Fitting a nanobody to a bacterial 8-oxo-dGTP diphosphatase

How does a binder grip a surface where greasy side chains lie among acidic ones and stretches of backbone? Burying the first is favorable, but covering the others costs them their water, so they need polar partners in return. That is the problem posed by this site on the 8-oxo-dGTP diphosphatase of Paenibacillus sp. BC26.

Target sequence: MERTSDATGCTIFDEFGRILLVHHTYGKKKWAIPGGVVESGESSWEAAVRECREEIKIEVTDLSLSGVYFLSHRDAYVFIFRANEFSGIPTPDGKEINEYAILI

Starting nanobody: QVQLVESGGGLVQAGGSLRLSCAASGYSISIYNMGWYRQAPGKERELVAGITKSGDRIYYADSVKGRFTISRDNAKNTVYLQMNSLKPEDTAVYYCAAIRTKGELKYYWGQGTQVTVSS

A model of the two together, with the target as the first chain:
Amino acid sequence: MERTSDATGCTIFDEFGRILLVHHTYGKKKWAIPGGVVESGESSWEAAVRECREEIKIEVTDLSLSGVYFLSHRDAYVFIFRANEFSGIPTPDGKEINEYAILI
Amino acid sequence: QVQLVESGGGLVQAGGSLRLSCAASGYSISIYNMGWYRQAPGKERELVAGITKSGDRIYYADSVKGRFTISRDNAKNTVYLQMNSLKPEDTAVYYCAAIRTKGELKYYWGQGTQVTVSS
């Protein structure tokens, strides 16, 4: 049976140990780490890199797995990575993300 | 720590032009991505234009695209924002930022320079 969807997220830290959050333009319009649904044909690793590129124009070139969480109500996993190396300027995509901030 | 000082702001009529400068000291800007941000009263600070340390990628906010141009001159340790066809909506304090992304995200801010566009 094919799973409905796994999700992924990627943390980017500032020098004070705070993390970068993005503000979504739909749904509950909440702040969250960059990330999204793992698409068909990609790993959670690949999805994390893709979501950072799409949402804030950041190319992640090295990451490590921080945690794996099972969401029983969705029967799906969430994979959380840490960006160890990355490049670019955090920039909202203007579509799904209209703002970003660094919060604890 | 890199220190940043903005200049070139002022009062200008709509349709006019201004050129902002951001002079850096302490470190060469060659190791930083550079950005111009602005903050109008009662609003959040927003990225207006950005240029990567290599200069290979440039970003503009939709509201300024085609009117503003960011550039960097590493030899003069200075970043510029050429602002043409100014509108009253461009009125804000403009801040220069140096942005380091080596292992973690670091921002260094200037003090800001006021730009006021009268109708």
């Amino acid at each position: 049976m094919e799973r409905t969807s796994d999700a992924t997220g990627c943390t980017i830290f500032d020098e004070f140990g705070r993390i970068l959050l993005v503000h979504h333009t739909y749904g509950k319009k909440k702040w969250a780490i960059p990330g999204g649904v793992v698409e068909s044909g990609e790993s959670s690793w690949e999805a994390a890199v893709r979501e950072c590129r799409e949402e804030i124009k950041i190319e992640v070139t090295d990451l490590s797995l921080s945690g794996v969480y099972f969401l029983s109500h969705r029967d799906a996993y969430v994979f959380i990575f840490r960006a160890n190396e990355f490049s670019g300027i955090p920039t909202p995509d203007g579509k799904e993300i209209n703002e970003y901030a660094i919060l604890i | 720590q890199v220190q940043l000082v903005e200049s070139g702001g002022g009062l200008v009529q709509a349709g006019g032009s201004l050129r902002l400068s951001c002079a850096a000291s302490g470190y060469s800007i060659s190791i930083y991505n550079m950005g111009w941000y602005r903050q109008a009263p009662g609003k959040e600070r927003e990225l207006v234009a950005g240029i990567t340390k290599s200069g290979d990628r440039i970003y503009y906010a939709d509201s300024v695209k085609g009117r503003f141009t960011i550039s960097r001159d590493n030899a003069k340790n200075t970043v510029y924002l050429q602002m043409n066809s100014l509108k009253p909506e461009d009125t804000a304090v403009y801040y220069c930022a140096a942005i380091r992304t080596k292992g973690e995200l670091k921002y260094y801010w200037g003090q800001g320079t006021q730009v006021t566009v009268s109708s």

Numbering runs sequentially along each chain, with no antibody scheme. All structures and effects here are computed, and none has been confirmed by experiment.

The site centers on the target's I12 to E15 and N84 to T91, each running from a strand into a loop. Every variant is made from the baseline, the best design so far, and compared with it. Edits always refer to the nanobody.

1. What happens when L105I moves a side-chain branch in CDR3? Predicted affinity falls. The leucine rests against target F86 and P90 while its backbone hydrogen-bonds to the backbone of target F13 and E15, but the variant has no reliable placement. Isoleucine is just as greasy, so shape probably matters here.

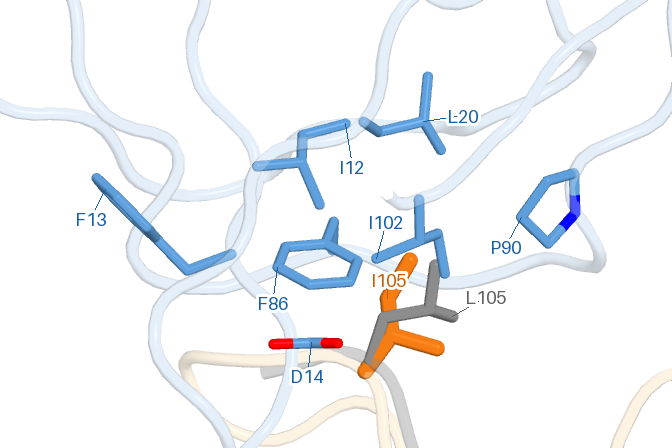
L105I near target F13, F86 and P90, with the old side chain gray, the new one orange and target residues blue. Dashes in these pictures mark polar contacts in a single prediction; the discussion ignores those that don't recur across predictions.

2. How do aromatic rings in CDR1 and CDR3, N33Y+L105F, fare? The nanobody is far less likely to bind, by the model. In the baseline, its N33 hydrogen-bonds to the backbone of target G88 and leans on target I89. Both edits add bulk at points of contact, and no convincing complex emerges, though this pair cannot show which is responsible.

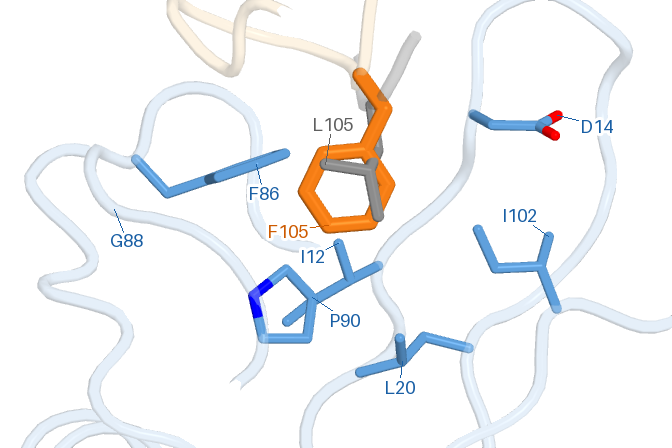
L105F beside target I12, F86 and P90.

3. What does L105F do alone? Predicted affinity drops sharply, and the binding position is again uncertain. This edit is therefore enough for a large loss, which leaves N33Y unjudged. A rigid ring may not fit by target F86 and P90 while the nanobody's backbone stays paired with the target's.

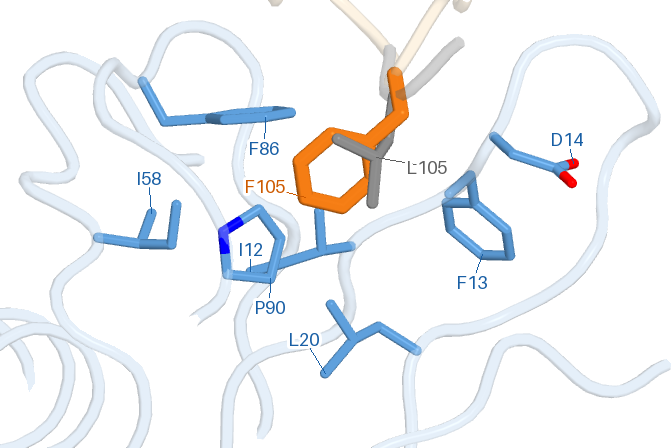
L105F among target F13, L20, F86 and P90.

4. Does removing a hydroxyl at the end of CDR3, with Y108F, matter? Predicted affinity is essentially unchanged, so the baseline stays. Neither ring touches the target consistently. Elsewhere, the backbone of nanobody G103 gains a hydrogen bond to target R82, while nanobody R57 loses its bond to the backbone of target K57.

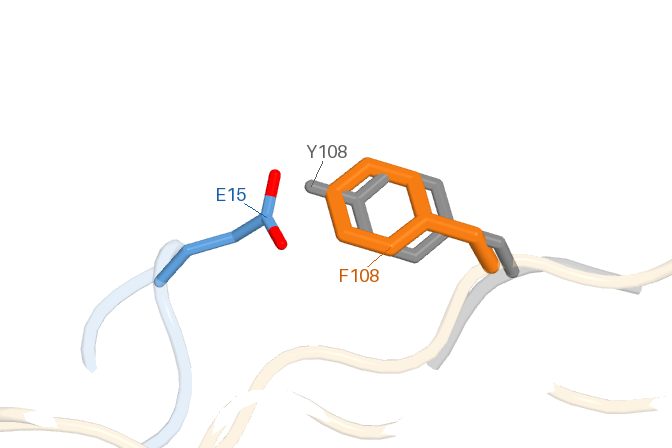
Y108F with target E15.

5. What about Y107P, one position earlier? By the model, binding becomes much less likely. The tyrosine hydrogen-bonds to target Y100, and the proline variant finds no dependable pose. Proline removes both the phenol ring and the backbone NH, and it restricts the chain, so either the lost contact or a distorted CDR3 could be the cause.

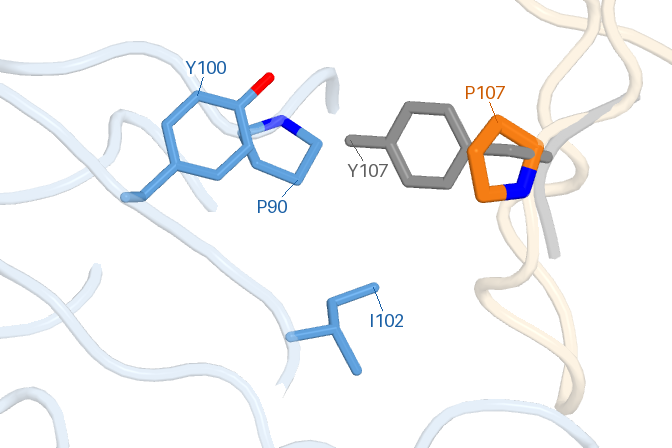
Y107P, laid onto the earlier design's pose, near target P90, Y100 and I102.

6. How does I51L+Y108E, spanning CDR2 and CDR3, compare? Predicted affinity holds level, and neither edit is kept. Leucine at 51 only grazes target I89, as isoleucine does. At 108, a tyrosine with no regular contact gives way to a negative charge near target E15. That should be repulsive, but water may screen it at the rim of the interface.

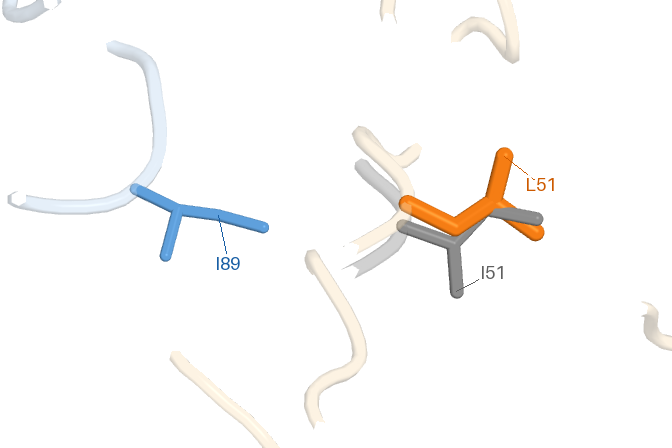
I51L next to target I89.

7. What does a ring with a polar tip, L105Y, bring to CDR3? Predicted affinity falls. Leucine's fit against target F86 and P90 gives way to an unresolved binding mode. Tyrosine differs from isoleucine and phenylalanine in polarity, yet all three fare worse, which suggests that leucine's particular shape suits this spot.

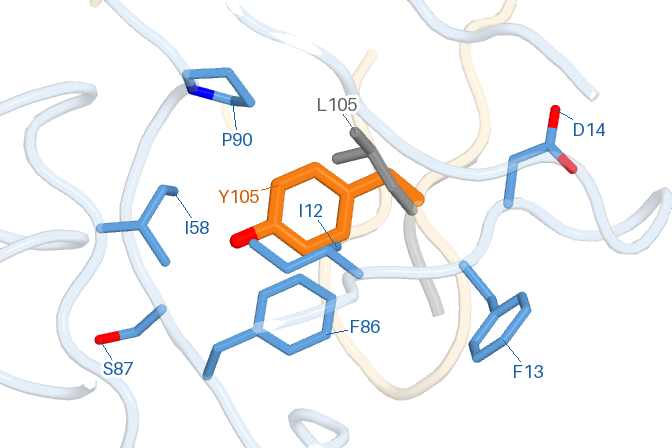
L105Y, laid onto the earlier design's pose, among target I12, F13, F86 and P90.

8. What follows from a charge reversal in CDR2 and a ring in CDR3, R57D+I99F? The model makes this variant less likely to bind. Nanobody R57 hydrogen-bonds to the backbone of target K57, and nanobody I99 lies against target I89. Aspartate lacks arginine's reach and its hydrogen-bond donors, while phenylalanine needs more room than isoleucine. Either could explain why no trustworthy pose appears.

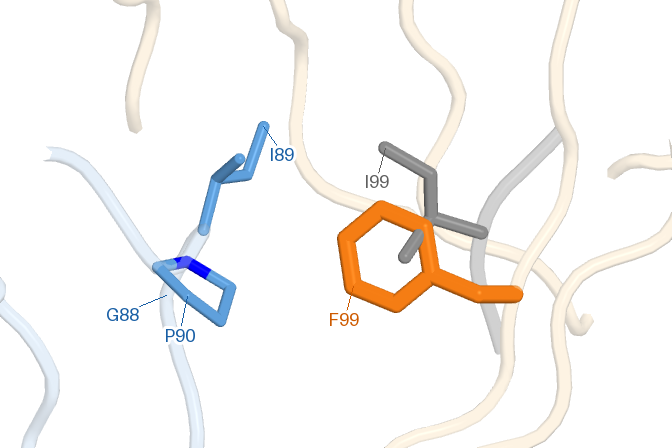
I99F beside target G88, I89 and P90.

9. How do two conservative edits, I51L+K106R, play out? There is no real change in predicted affinity, and the baseline stands. Position 51 still just brushes target I89, and arginine at 106 lies along target E15 as lysine does. Both are long and positively charged, so either plausibly suits that acidic neighbor.

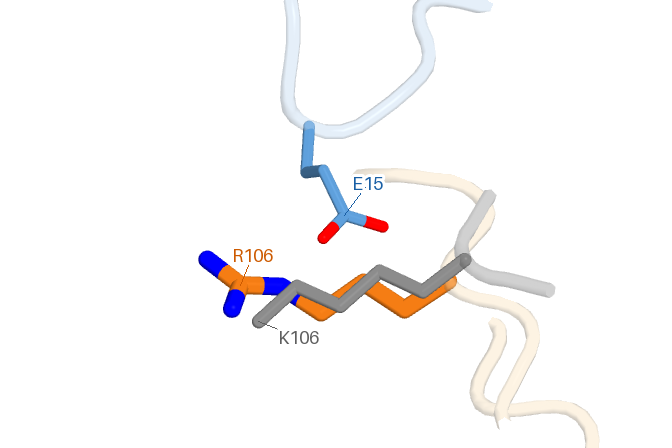
K106R alongside target E15.

10. What is the effect of T101H in CDR3? Predicted affinity declines. The threonine nestles against target F86 and hydrogen-bonds to its backbone, whereas the histidine variant cannot be placed with confidence. Histidine can form hydrogen bonds too, but its larger ring probably cannot do so from the same close position.

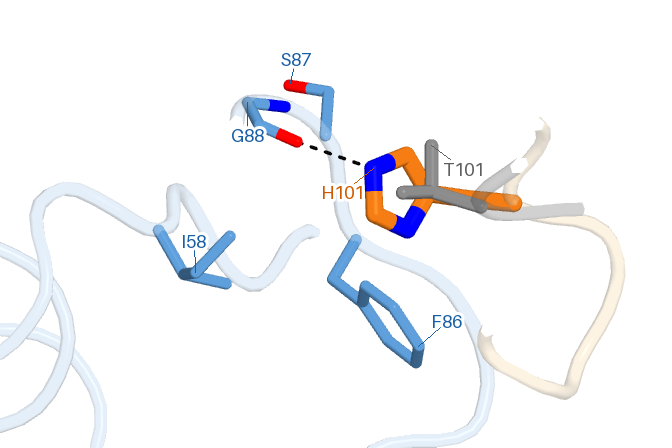
T101H near target I58, F86, S87 and G88.

11. What does a neutral amide, Y108Q, do at the end of CDR3? Predicted affinity rises, and this variant becomes the baseline. Where tyrosine has no lasting contact, glutamine lightly touches target E15. It brings no like charge to that acid, but so faint a contact does little to explain the gain.

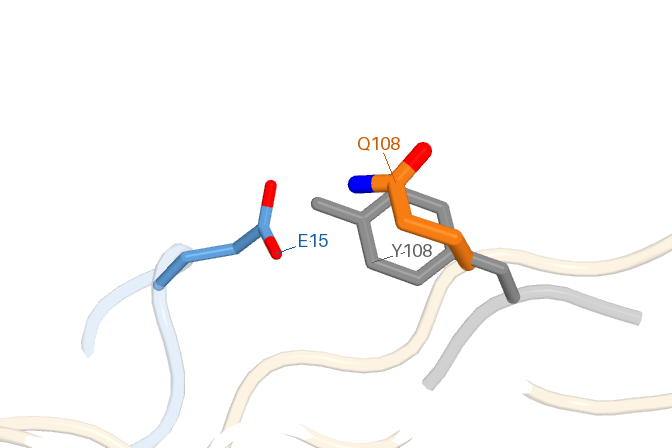
Y108Q with target E15.

12. How does N33M+E104R, changing CDR1 and CDR3 together, perform? It is far less likely to bind, by the model, and has no settled pose. Methionine gives up the amide with which nanobody N33 can bond to the backbone of target G88. Nanobody E104 sits against target D14 and E15, so a positive charge there looks attractive on paper. Arginine's bulk may outweigh that, or the loss may come from position 33.

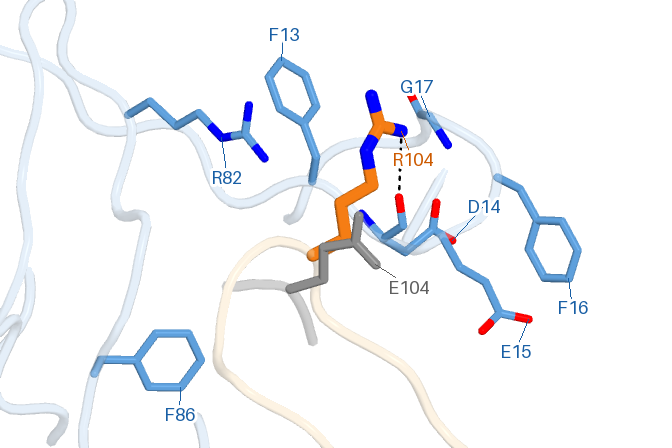
E104R near target D14, E15, F16 and R82.

13. What comes of G103L+Y107D, both in CDR3? Predicted affinity falls steeply, with no credible placement. In the baseline, the glycine skims target R82 through F86, and the tyrosine brushes target E15, P90 and Y100. Leucine may crowd a turn that suits glycine, and aspartate swaps a ring for a charge near the target's acid. Their effects cannot be separated.

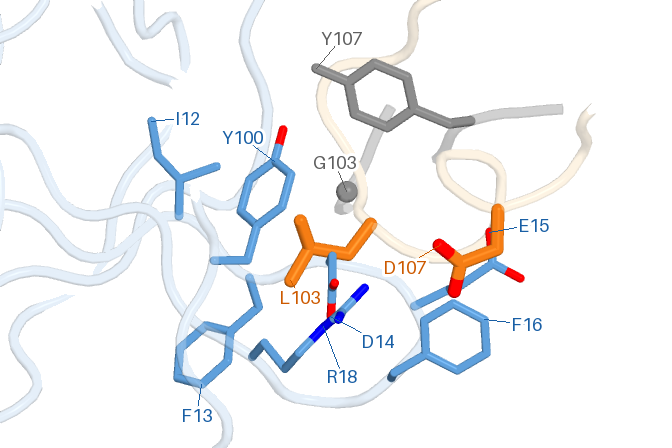
G103L+Y107D, laid onto the earlier design's pose, near target F13, D14, E15 and Y100.

14. What if L105A trims a CDR3 side chain to a methyl group? The result is a large fall in predicted affinity. In this baseline, leucine contacts target D14, F86 and P90 and pairs its backbone with target F13. With alanine, the nanobody adopts a different pose, and position 105 meets target G17 instead. Leucine seems to hold the loop in register, with smaller side chains no substitute, any more than larger ones.

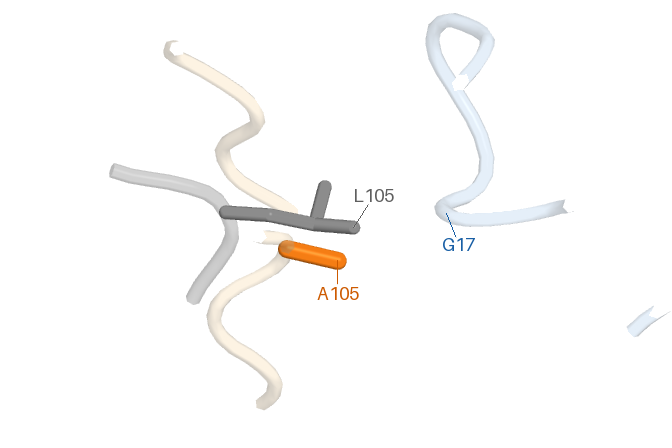
L105A with target G17, the earlier binder laid onto the variant's pose.

15. What happens when N33E+E104A adds an acid to CDR1 and takes one from CDR3? The nanobody is more likely to bind, by the model, and both edits enter the baseline. Its E33 keeps the hydrogen bond to the backbone of target G88 and now presses against G88 as well as I89. Its A104 still touches target D14, though no longer E15, and may relieve repulsion from those acids. Elsewhere, nanobody L47 meets target I89, nanobody R57 bonds to the backbone of target S87, and nanobody T101 pairs backbones with target F86. The credit belongs to the two edits jointly.

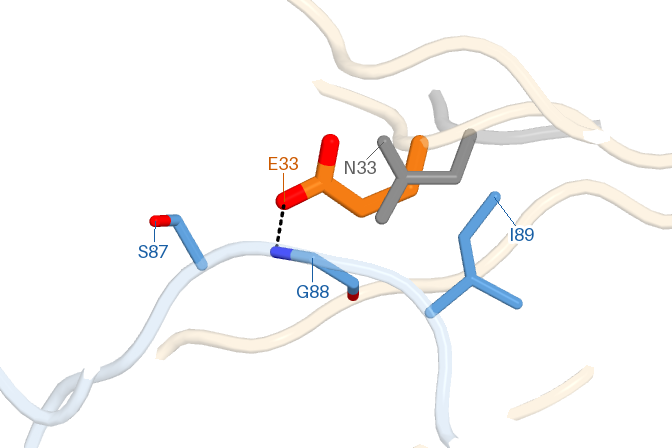
N33E beside target S87, G88 and I89.

16. How does this baseline respond to T101V+L105Y in CDR3? Predicted affinity drops a long way, and the pose becomes unreliable. Valine matches threonine's shape but lacks a hydroxyl to offer the backbone of target F86. Tyrosine displaces a leucine that here contacts target I12, D14, F86, P90 and I102. L105Y is already unfavorable alone in the starting design, so valine's share is unknown.

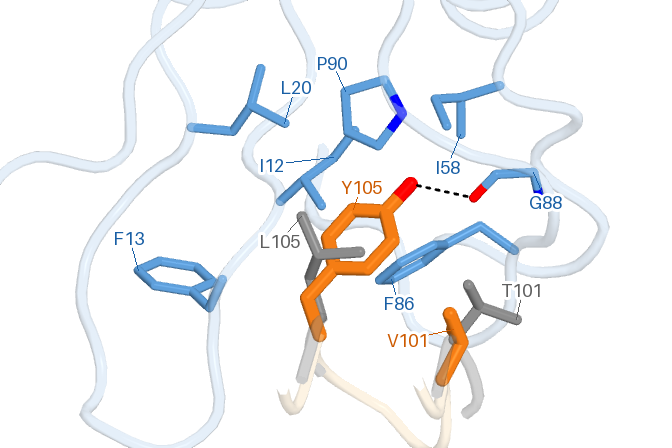
L105Y+T101V among target I12, F13, F86 and P90.

17. What does Q108Y, restoring the original CDR3 residue, do now? Predicted affinity rises, making this the baseline. Neither residue at 108 holds a steady contact. Nanobody A104 gains contact with target E15, while nanobody L105 loses its packing against target F86 and P90. The contacts do not explain the gain, and the preference at 108 apparently depends on the rest of the design.

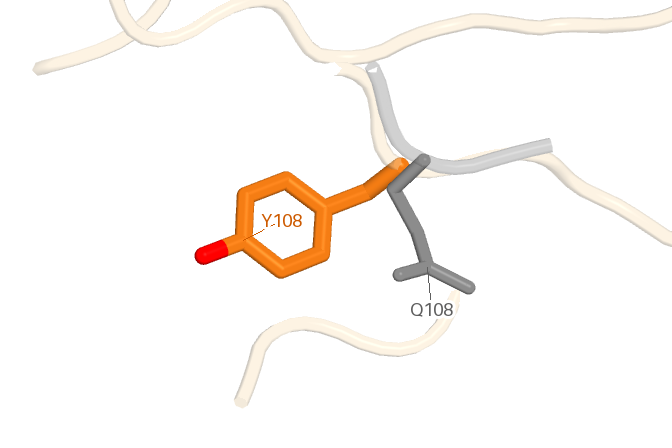
Q108Y, with no target residue close enough to be drawn.

18. How does A104I+K106N, on either side of the CDR3 leucine, turn out? Binding is less likely, by the model, so both edits are dropped. Isoleucine adds target F13 to alanine's contacts, asparagine stays against target E15 and bonds to its backbone, and nanobody L105 regains target F86 and P90. However, nanobody E33 and R57 lose their respective packing and backbone bond at target S87, and nanobody T101 loses its backbone pairing with target F86. Gains along one stretch may pull the binder off the other, and lysine's charge is gone too.

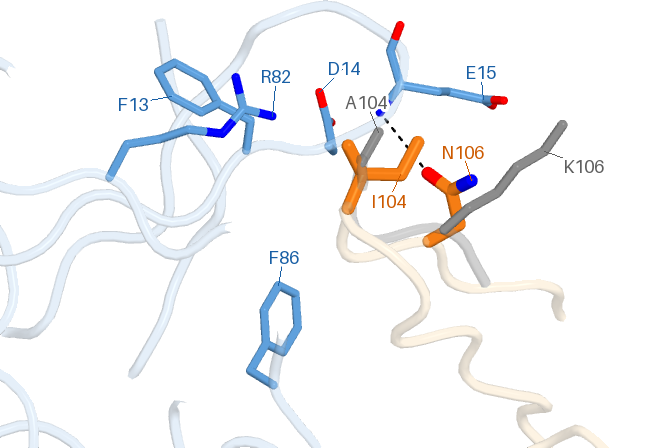
A104I+K106N near target F13, D14, E15 and F86.

The best design is the variant from trial 17, which differs from the start only by N33E+E104A. Its predicted affinity is far higher, and its interface is modelled with confidence.

Final nanobody: QVQLVESGGGLVQAGGSLRLSCAASGYSISIYEMGWYRQAPGKERELVAGITKSGDRIYYADSVKGRFTISRDNAKNTVYLQMNSLKPEDTAVYYCAAIRTKGALKYYWGQGTQVTVSS

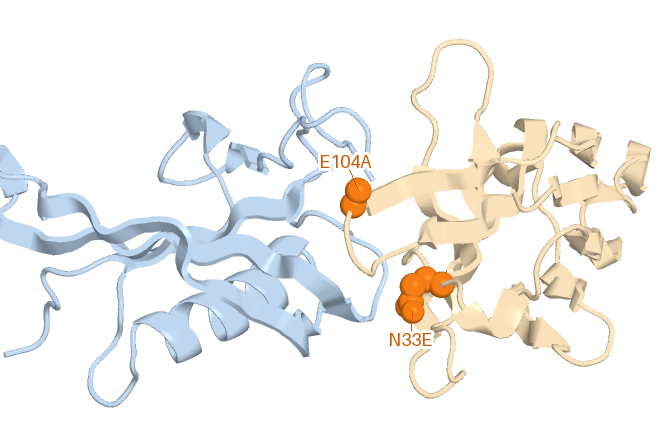
The whole final complex, with the target pale blue, the binder pale orange and side chains that differ from the start as orange spheres.

So what does this target want? The predictions favor a CDR3 that pairs its backbone with both stretches of the site: nanobody T101 with target F86, G103 with target N84, and L105 with target F13 and E15. They favor a small hydroxyl-bearing side chain at 101 and specifically leucine at 105, which ends up against target I12. Beside the target's D14 and E15, they favor a long positive residue at 106 and a small neutral one at 104, although that alanine is only tested together with glutamate at 33.

Around target S87 to T91, the favored design has the nanobody's E33 and R57 supplying hydrogen bonds, its L47 and I99 covering target I89, and its Y59 resting on target T91. Positions 51 and 108 appear more permissive.

The predictions argue against branching differently, enlarging or shrinking position 105, and against histidine at 101 or proline at 107. Extra bulk at 99, 103 or 104 is suspect too, though it appears only in paired edits. Above all, they disfavor adding contacts on one stretch at the expense of hydrogen bonds to the backbone of the other.